The target was a DUF3558 family protein from Streptomyces, a family named for a domain of unknown function; the sequence used may cover only one domain of it.

Target sequence: MLALTGCGSDSDSPDGAKENGANASAGATPEPGDQESGQGEGAGDAAGDGGGTAAIRTDPCELASKKDVEGVLGTPVLKVEKASVGSSPVCSWAVDEGGFGISVSVKSENGRTDFEQQEQTARDSTNTQKVEKVTGVGDAAFERHSGYGPTLWMLRGDLVLEIQYQTSLAADRGEMQRKMGRLIASKS

The binder was a nanobody, numbered sequentially along the chain rather than by an antibody scheme.

Starting nanobody sequence: QVQLQQSGGGLVQAGGSLRLSCAASGRTLSTYSMGWFRQAPGKEREFVGGIRILFKSTTYADSVRGRFTISRDDAKATVYLQMNSLKPEDTAVYYCATLEYIFIDIRDGGGDIWGQGTQVTVSS

The two are predicted to dock like this:
Amino acid sequence: MLALTGCGSDSDSPDGAKENGANASAGATPEPGDQESGQGEGAGDAAGDGGGTAAIRTDPCELASKKDVEGVLGTPVLKVEKASVGSSPVCSWAVDEGGFGISVSVKSENGRTDFEQQEQTARDSTNTQKVEKVTGVGDAAFERHSGYGPTLWMLRGDLVLEIQYQTSLAADRGEMQRKMGRLIASKS
Amino acid sequence: QVQLQQSGGGLVQAGGSLRLSCAASGRTLSTYSMGWFRQAPGKEREFVGGIRILFKSTTYADSVRGRFTISRDDAKATVYLQMNSLKPEDTAVYYCATLEYIFIDIRDGGGDIWGQGTQVTVSS
Repeated sequence: MLALTGCGSDSDSPDGAKENGANASAGATPEPGDQESGQGEGAGDAAGDGGGTAAIRTDPCELASKKDVEGVLGTPVLKVEKASVGSSPVCSWAVDEGGFGISVSVKSENGRTDFEQQEQTARDSTNTQKVEKVTGVGDAAFERHSGYGPTLWMLRGDLVLEIQYQTSLAADRGEMQRKMGRLIASKS
Repeated sequence: QVQLQQSGGGLVQAGGSLRLSCAASGRTLSTYSMGWFRQAPGKEREFVGGIRILFKSTTYADSVRGRFTISRDDAKATVYLQMNSLKPEDTAVYYCATLEYIFIDIRDGGGDIWGQGTQVTVSS
């Protein structure tokens, strides 16, 4: 039953279908509490406009060592790179010259409320085929499926993380992402 | 939920230049690549150029290499397409797109979220 997590947990189905069609995205949002939705540019900026811009302090490359990641992947890591995408720091452990491998992004340090908001954002995305809850990974997790395959989102303490794995061959990228999530959760 | 707002474009004579902008707004789920595509009347949409943000690398279609340049302003979440030495065959609707996957080149995978399109017309 729960061993079926990641395989299309039923708990995901009941939610998304319902609210998305309801204009959740459309009508709602004059609510930009601020109008620019916090977007008044400052949305995530200026560190104060609703909490948007406080820099995330967690370094995702410190959430797992290169050696531990190699253990998860079963192959050497050729390069470890850190970068930021917007305000989200990202660590990438690459296994080939094309940059395939596994990444971990820190999307938030604000805990479960942000995690649940990210899950809803995933369900509302027009390119999402489904969102499934995953058990046994961190404090909570979900898998988002799109035309490019699954990505894993997990909550660990106050951290909201996104994990992506890409390989030229492997069929079960979700399992690899879940292994990585369990590794990260074990180190807290 | 991310929306891409495009601006720029218009009518220009051959040999001229234009700069297109593509700004992301709304809640950003994950934007790891951004790119430009174009579609001329009666033709399939085709890749123009893209940038992989994590790796700070750009790629271009052969037909525009050396004439078009992609740049990014991370603070504004905006990608630009500078188009120089424009030719009539560059006439098309230009679309920006983002890709929420780190490891897939937007050239090969296409985009997740698309802008509304911007007309560029190059007169001879």

The site on the target combined β-strands with the loops beside them. Strand residues E81–V85, V90–S92, I102–K107 and Q164 offered both greasy and polar surface, with K107, R144 and E162 supplying charge. The loops G98–G101 and S146–G149 added exposed backbone and the ring of Y148.

In the starting model, CDR3 made most of the contacts. Y101 and F103 sat on the target's loops and strands, and E100 paired with R144. CDR1 reached K107, S105 and E162, while L54 of CDR2 packed on A83 and V90. Structures and binding outcomes alike were computed from modelled interfaces, and no experiment stands behind them.

## Variant 1: Y101L

This swap replaced the tyrosine near the start of CDR3. In the parent, here the starting design, the Y101 side chain hydrogen-bonded to S146 and to the backbone of G149, and its ring packed on Y148, G149 and T151. Y101L was predicted to disfavor complex formation strongly, so the parent was kept. The model gave L101 no dependable placement. Leucine can fill greasy space but cannot form side-chain hydrogen bonds, which probably mattered beside this polar loop.

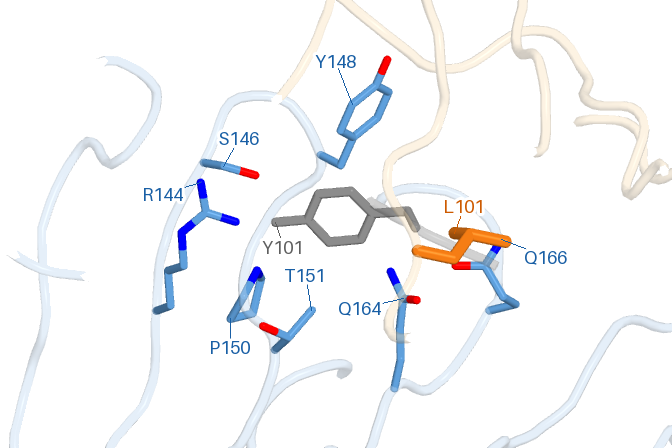
Close-up of Y101L near target residues S146, Y148 and T151, with the old side chain in gray, the new one in orange and the target in blue. Each close-up shows one of several predicted models, with close polar atoms joined by dashes; a bond that most other predictions lack is treated as absent in the text.

## Variant 2: Y101G with D112F

Two CDR3 swaps came together. Y101 held the S146–T151 contacts described above, and D112, near the end of the loop, hydrogen-bonded to N127 and packed on N127 and Y148. With both swaps in place, the target was predicted to be engaged much worse than by the parent, which stayed unchanged. Neither new residue settled into a trustworthy position. Glycine removed a whole side chain and phenylalanine removed a charge, but the pair does not show which loss weighed more.

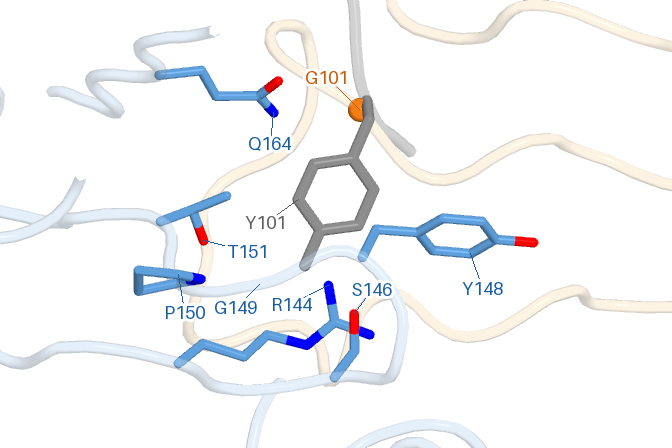
Close-up of Y101G, laid onto the parent's pose, near target residues S146, Y148, G149 and T151.

## Variant 3: Y32F

Y32 lies in CDR1. Its side chain hydrogen-bonded to S105 and E162 while packing on V85. The swap to phenylalanine kept the ring and removed only the hydroxyl. The Y32F variant was predicted to bind the target far less avidly than the parent, and it was not carried forward. No firm contacts could be assigned to F32. Since the ring was retained, the likeliest cause was the lost hydrogen bonding to S105 and E162.

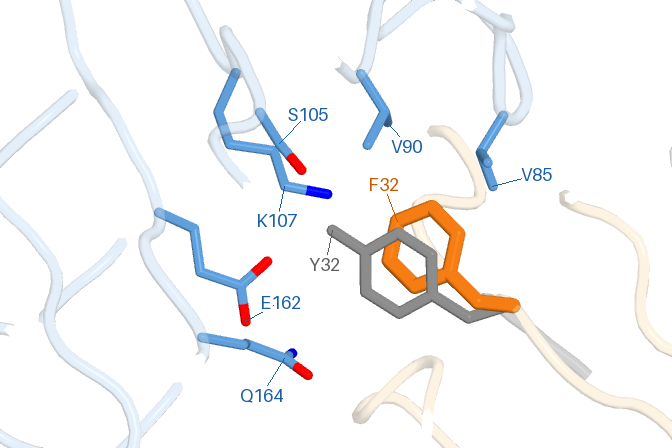
Close-up of Y32F, laid onto the parent's pose, near target residues V85, S105 and E162.

## Variant 4: D112T

Here D112 was changed alone, exchanging a charged side chain for a neutral one that can still hydrogen-bond. The aspartate had bonded to N127 and packed on N127 and Y148. The variant's affinity for the target was estimated to be much lower than that of the parent, which remained in place. T112 had no well-defined position in the model. The contacts do not fully explain so large a drop, because threonine could in principle also bond to N127.

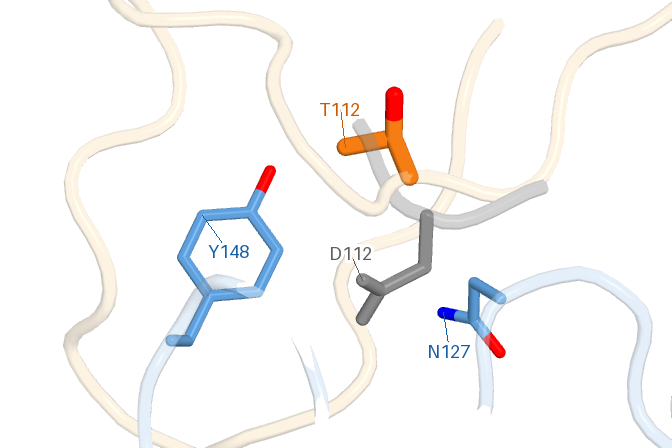
Close-up of D112T, laid onto the parent's pose, near target residues N127 and Y148.

## Variant 5: F103L with D112E

F103, in the middle of CDR3, packed along G99, F100, G101, I102 and S103 and against Q164, Y165 and Q166. It became leucine, while D112, with its N127 and Y148 contacts, became the longer glutamate. The two swaps were predicted to make binding much weaker, and the parent stood. The model placed neither L103 nor E112 with any certainty. Leucine covers less surface than phenylalanine, which may have cost packing, though D112E could have contributed as well.

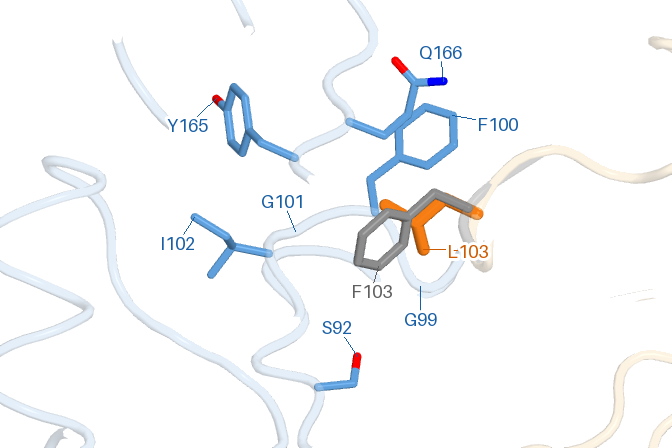
Close-up of F103L, laid onto the parent's pose, near target residues G99, F100, G101 and I102.

## Variant 6: Y101T with F103L

This variant shortened two neighboring anchors of CDR3: Y101, bound to the S146–T151 region, and F103, packed over G99–S103 and Q164–Q166. Against the target, the double variant was predicted to perform far worse than the parent, which was retained. Neither T101 nor L103 had a position that could be relied on. Threonine keeps a hydroxyl but is much smaller than tyrosine, and both swaps removed an aromatic ring; their separate effects cannot be told apart.

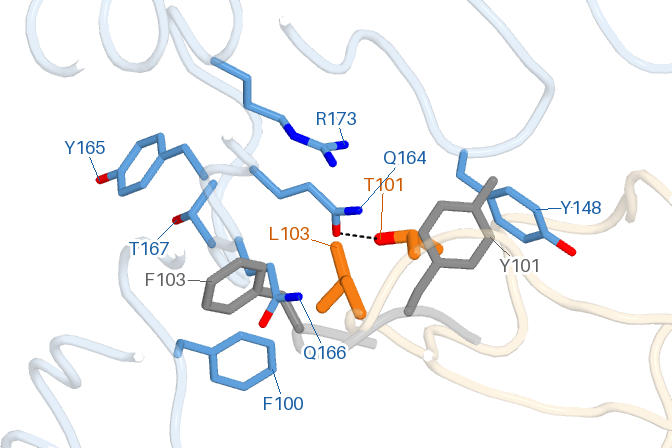
Close-up of Y101T and F103L near target residues Y148, Q164, Y165 and Q166.

## Variant 7: Y101V with I104Y

Y101 became valine, and I104, which packed on the target's Y148, became tyrosine. The combination therefore removed one aromatic residue from CDR3 and added another close by. Together the swaps were predicted to disfavor complex formation by a wide margin, leaving the parent as it was. The modelled interface was too uncertain to assign contacts to V101 or Y104. Valine cannot replace tyrosine's side-chain hydrogen bonds, a plausible part of the loss, but the effect of I104Y remains unresolved.

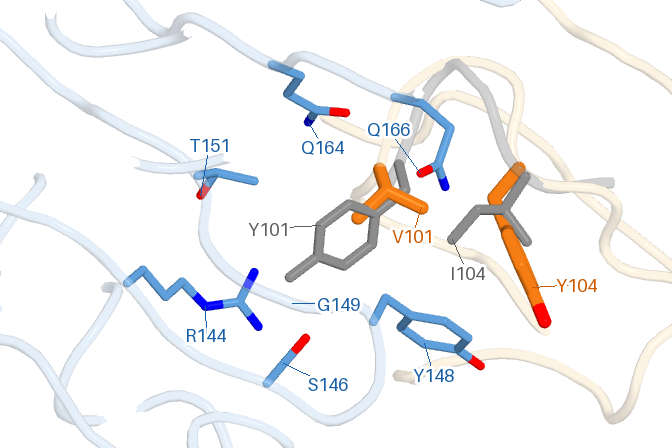
Close-up of Y101V and I104Y, laid onto the parent's pose, near target residues S146, Y148, G149 and T151.

## Variant 8: R27E with I104W

In CDR1, R27 hydrogen-bonded to T121 and packed on Q117; the swap to glutamate reversed its charge. In CDR3, I104 went from a medium-sized greasy residue on Y148 to the much bulkier tryptophan. With both in place, the target was predicted to be engaged far worse than by the parent, so neither was adopted. E27 and W104 both lacked a convincing placement. The charge reversal and the added bulk are each possible causes, and nothing here separates them.

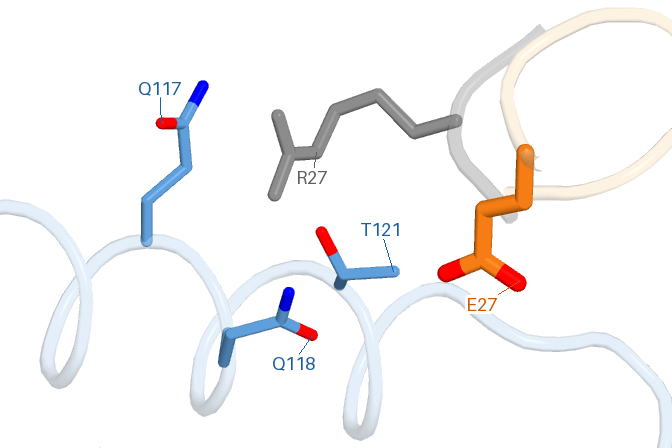
Close-up of R27E, laid onto the parent's pose, near target residues Q117, Q118 and T121.

## Variant 9: L29D

L29 sits in CDR1. Its backbone hydrogen-bonded to K107, while its side chain packed on T121, R144 and W153. The swap put a negative charge in place of a greasy side chain. The L29D variant was predicted to bind the target far more avidly than the parent, and it became the new parent. D29 kept the backbone bond to K107, added a salt bridge to the same lysine and packed on S88. The pose shifted, and S30 lost its hydrogen bond to E162. The opposite charges of D29 and K107 offer the simplest explanation for the gain.

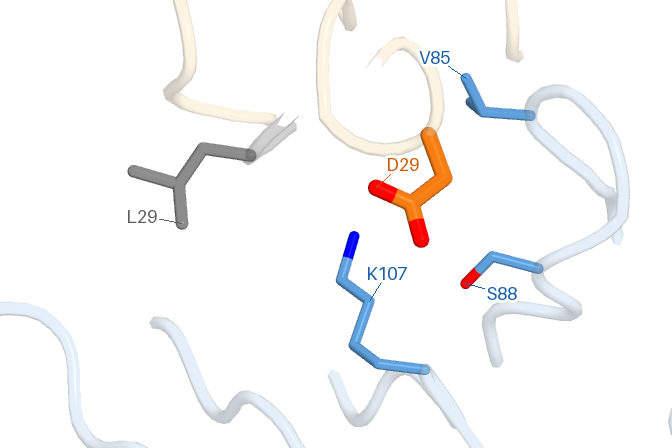
Close-up of L29D near target residues V85, S88 and K107, with the old binder laid onto the new pose.

## Variant 10: D29G with S30R

Both swaps fell in CDR1 of the new parent. D29 held the salt bridge and backbone bond to K107, and neighboring S30 also hydrogen-bonded to K107. The variant's affinity for the target was estimated to be far lower than that of the parent, which was kept. Neither G29 nor R30 was placed with confidence. Glycine cannot form the salt bridge, and arginine adds a positive charge near a lysine, so either swap or both may have done the harm.

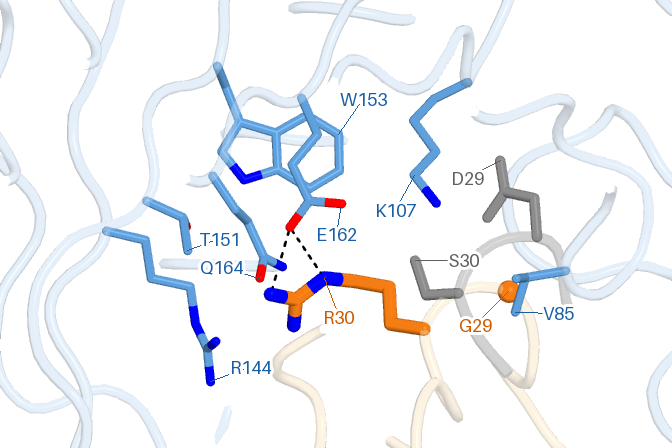
Close-up of D29G and S30R near target residues K107, R144, W153 and E162.

## Variant 11: Y101G

This was the glycine swap at Y101 without a partner, now in the D29 parent. There the tyrosine hydrogen-bonded to S146 and to the backbone of Y148 and G149, and packed on Y148, G149 and T151. Y101G was predicted to make binding much weaker, and the parent did not change. No stable position emerged for G101. With no side chain, glycine could supply neither the ring nor the hydrogen bonds, which is probably enough to account for a loss.

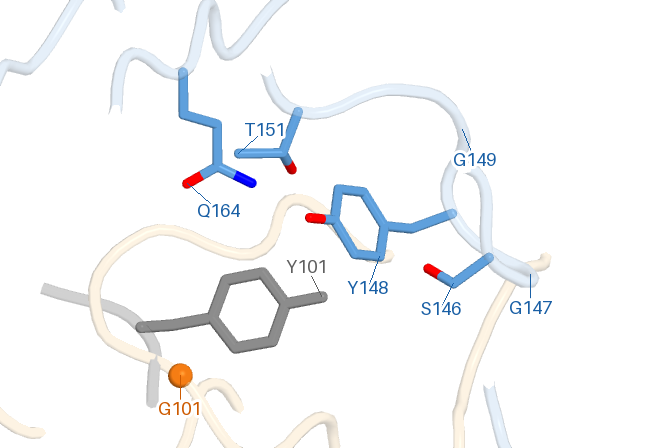
Close-up of Y101G near target residues S146, Y148, G149 and T151.

## Variant 12: S57L

S57, in CDR2, had no steady contact with the target. The swap offered a larger, greasy side chain at the edge of the interface. Against the target, the S57L form was predicted to perform on a par with the parent, and it was not carried forward. L57 made only slight contact with G98. The pose shifted, and the framework residue Q1 lost its hydrogen bond to the backbone of T126. With so little to touch, the leucine probably had little to add.

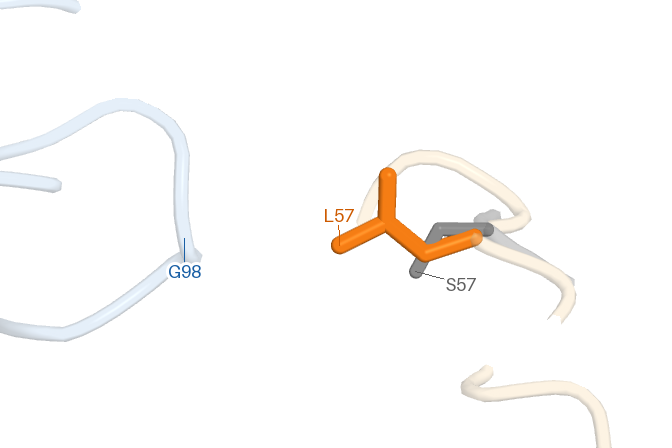
Close-up of S57L near target residue G98, with the old binder laid onto the new pose.

## Variant 13: Y32F with L54F

Y32 now hydrogen-bonded to S105, K107 and E162 and packed on V85; it lost its hydroxyl. L54, packed on A83 and V90 from CDR2, gained an aromatic ring. The pair was predicted to disfavor complex formation strongly, and the parent was retained. Neither phenylalanine could be positioned reliably. The missing hydroxyl at position 32 is a likely contributor, in line with Y32F alone in the earlier parent, but the effect of L54F cannot be isolated.

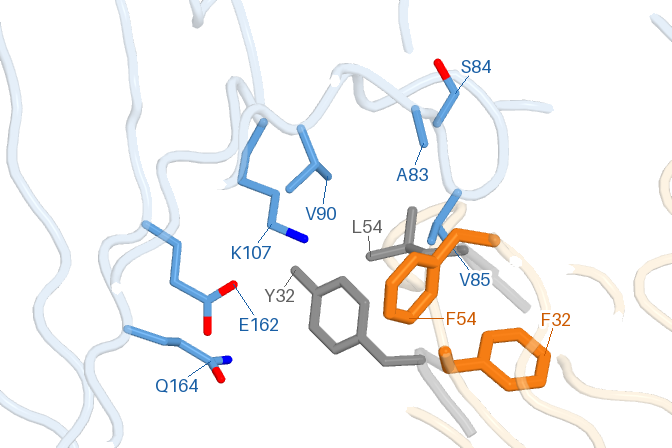
Close-up of Y32F and L54F, laid onto the parent's pose, near target residues A83, V85, V90, K107 and E162.

## Variant 14: F103E

F103 packed on G99, F100, G101, I102, S103, Q164 and Q166. Changed alone to glutamate, it exchanged a large aromatic surface for a charge. With F103E in place, the target was predicted to be engaged far worse than by the parent, which stood. This time contacts could be read: E103 hydrogen-bonded to S92 and S103 and packed on Q166. The pose shifted, F55 newly packed on K79, E81 and G99, and Q1 lost its bond to the backbone of T126. The new polar contacts probably did not make up for the lost aromatic packing.

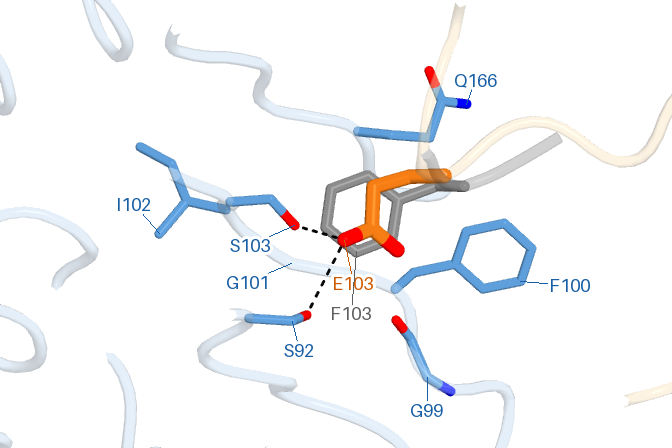
Close-up of F103E near target residues S92, G99, F100, I102, S103 and Q166.

## Variant 15: D29R with T58G

D29, with its salt bridge to K107, became arginine, while T58 in CDR2, which had no steady target contact, became glycine. The double variant was predicted to bind the target less avidly than the parent, so the parent was unchanged. The binder adopted a different pose, in which R29 only grazed G86 and G58 still made no steady contact. Arginine shares K107's positive charge and could not keep the salt bridge, a likely factor, although T58G was not tested separately.

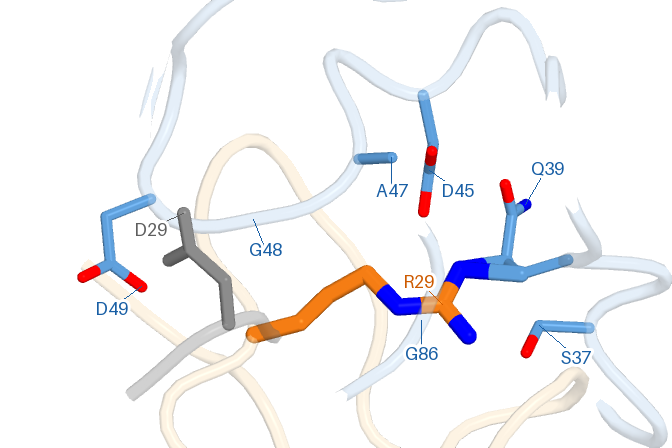
Close-up of D29R near target residues D45, D49 and G86, with the old binder laid onto the new pose.

## Variant 16: L54M with T58Y

Both swaps lay in CDR2. L54 packed on A83 and V90, and T58 had no steady target contact. The variant's affinity for the target was estimated to be higher than that of the parent, and it became the new parent. M54 packed across E81, K82, A83, V90, C91 and S92, while Y58 made no steady contact. The pose shifted, and R27 now packed on W153. Methionine's long, flexible side chain may have helped it cover more of the strands, but the gain belongs to the pair.

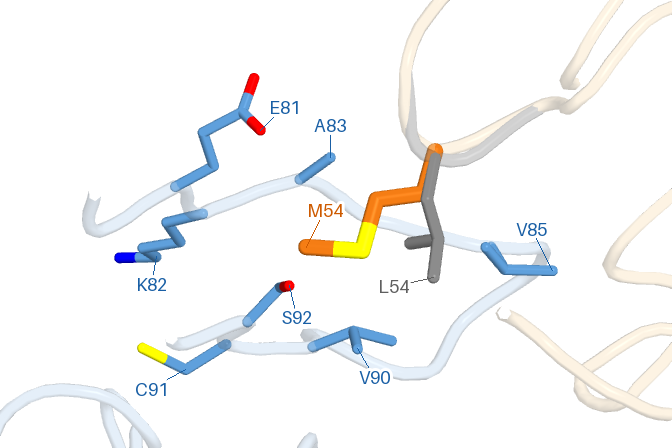
Close-up of L54M near target residues E81, A83, V90 and S92, with the old binder laid onto the new pose.

## The best design

The best design overall carried L29D, L54M and T58Y, and was predicted to bind far better than the starting nanobody.

Final nanobody sequence: QVQLQQSGGGLVQAGGSLRLSCAASGRTDSTYSMGWFRQAPGKEREFVGGIRIMFKSYTYADSVRGRFTISRDDAKATVYLQMNSLKPEDTAVYYCATLEYIFIDIRDGGGDIWGQGTQVTVSS

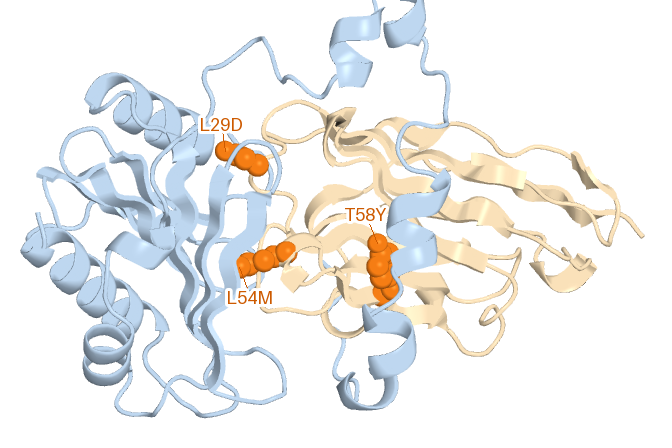
The whole final complex, with the target in pale blue, the binder in pale orange and the side chains that differ from the start as orange spheres.

## What this target wants from a binder

The predictions favor a polar, charge-matched CDR1. Position 29 suits an acid that can pair with K107: aspartate far outperformed leucine, and the variants with glycine or arginine there fell back, though each carried a second swap. Position 32 needs tyrosine's hydroxyl as well as its ring.

In CDR3, position 101 calls for tyrosine, which combines an aromatic ring with hydrogen bonding at the S146–G149 loop; leucine and glycine each failed alone in the predictions. Position 103 favors a large aromatic side chain over G99–S103. Glutamate there was clearly unfavorable, while leucine was seen only alongside other swaps. Aspartate is the safest choice at 112, for reasons the contacts leave open. Isoleucine at 104 is best left alone, since larger aromatics appeared only in losing pairs.

In CDR2, a flexible greasy side chain at 54 fits the strands around A83 and V90, with methionine favored in company with Y58. Position 57 offers little to gain. Above all, the predictions advise against trimming the CDR3 aromatics, removing the Y32 hydroxyl or placing positive charge beside K107.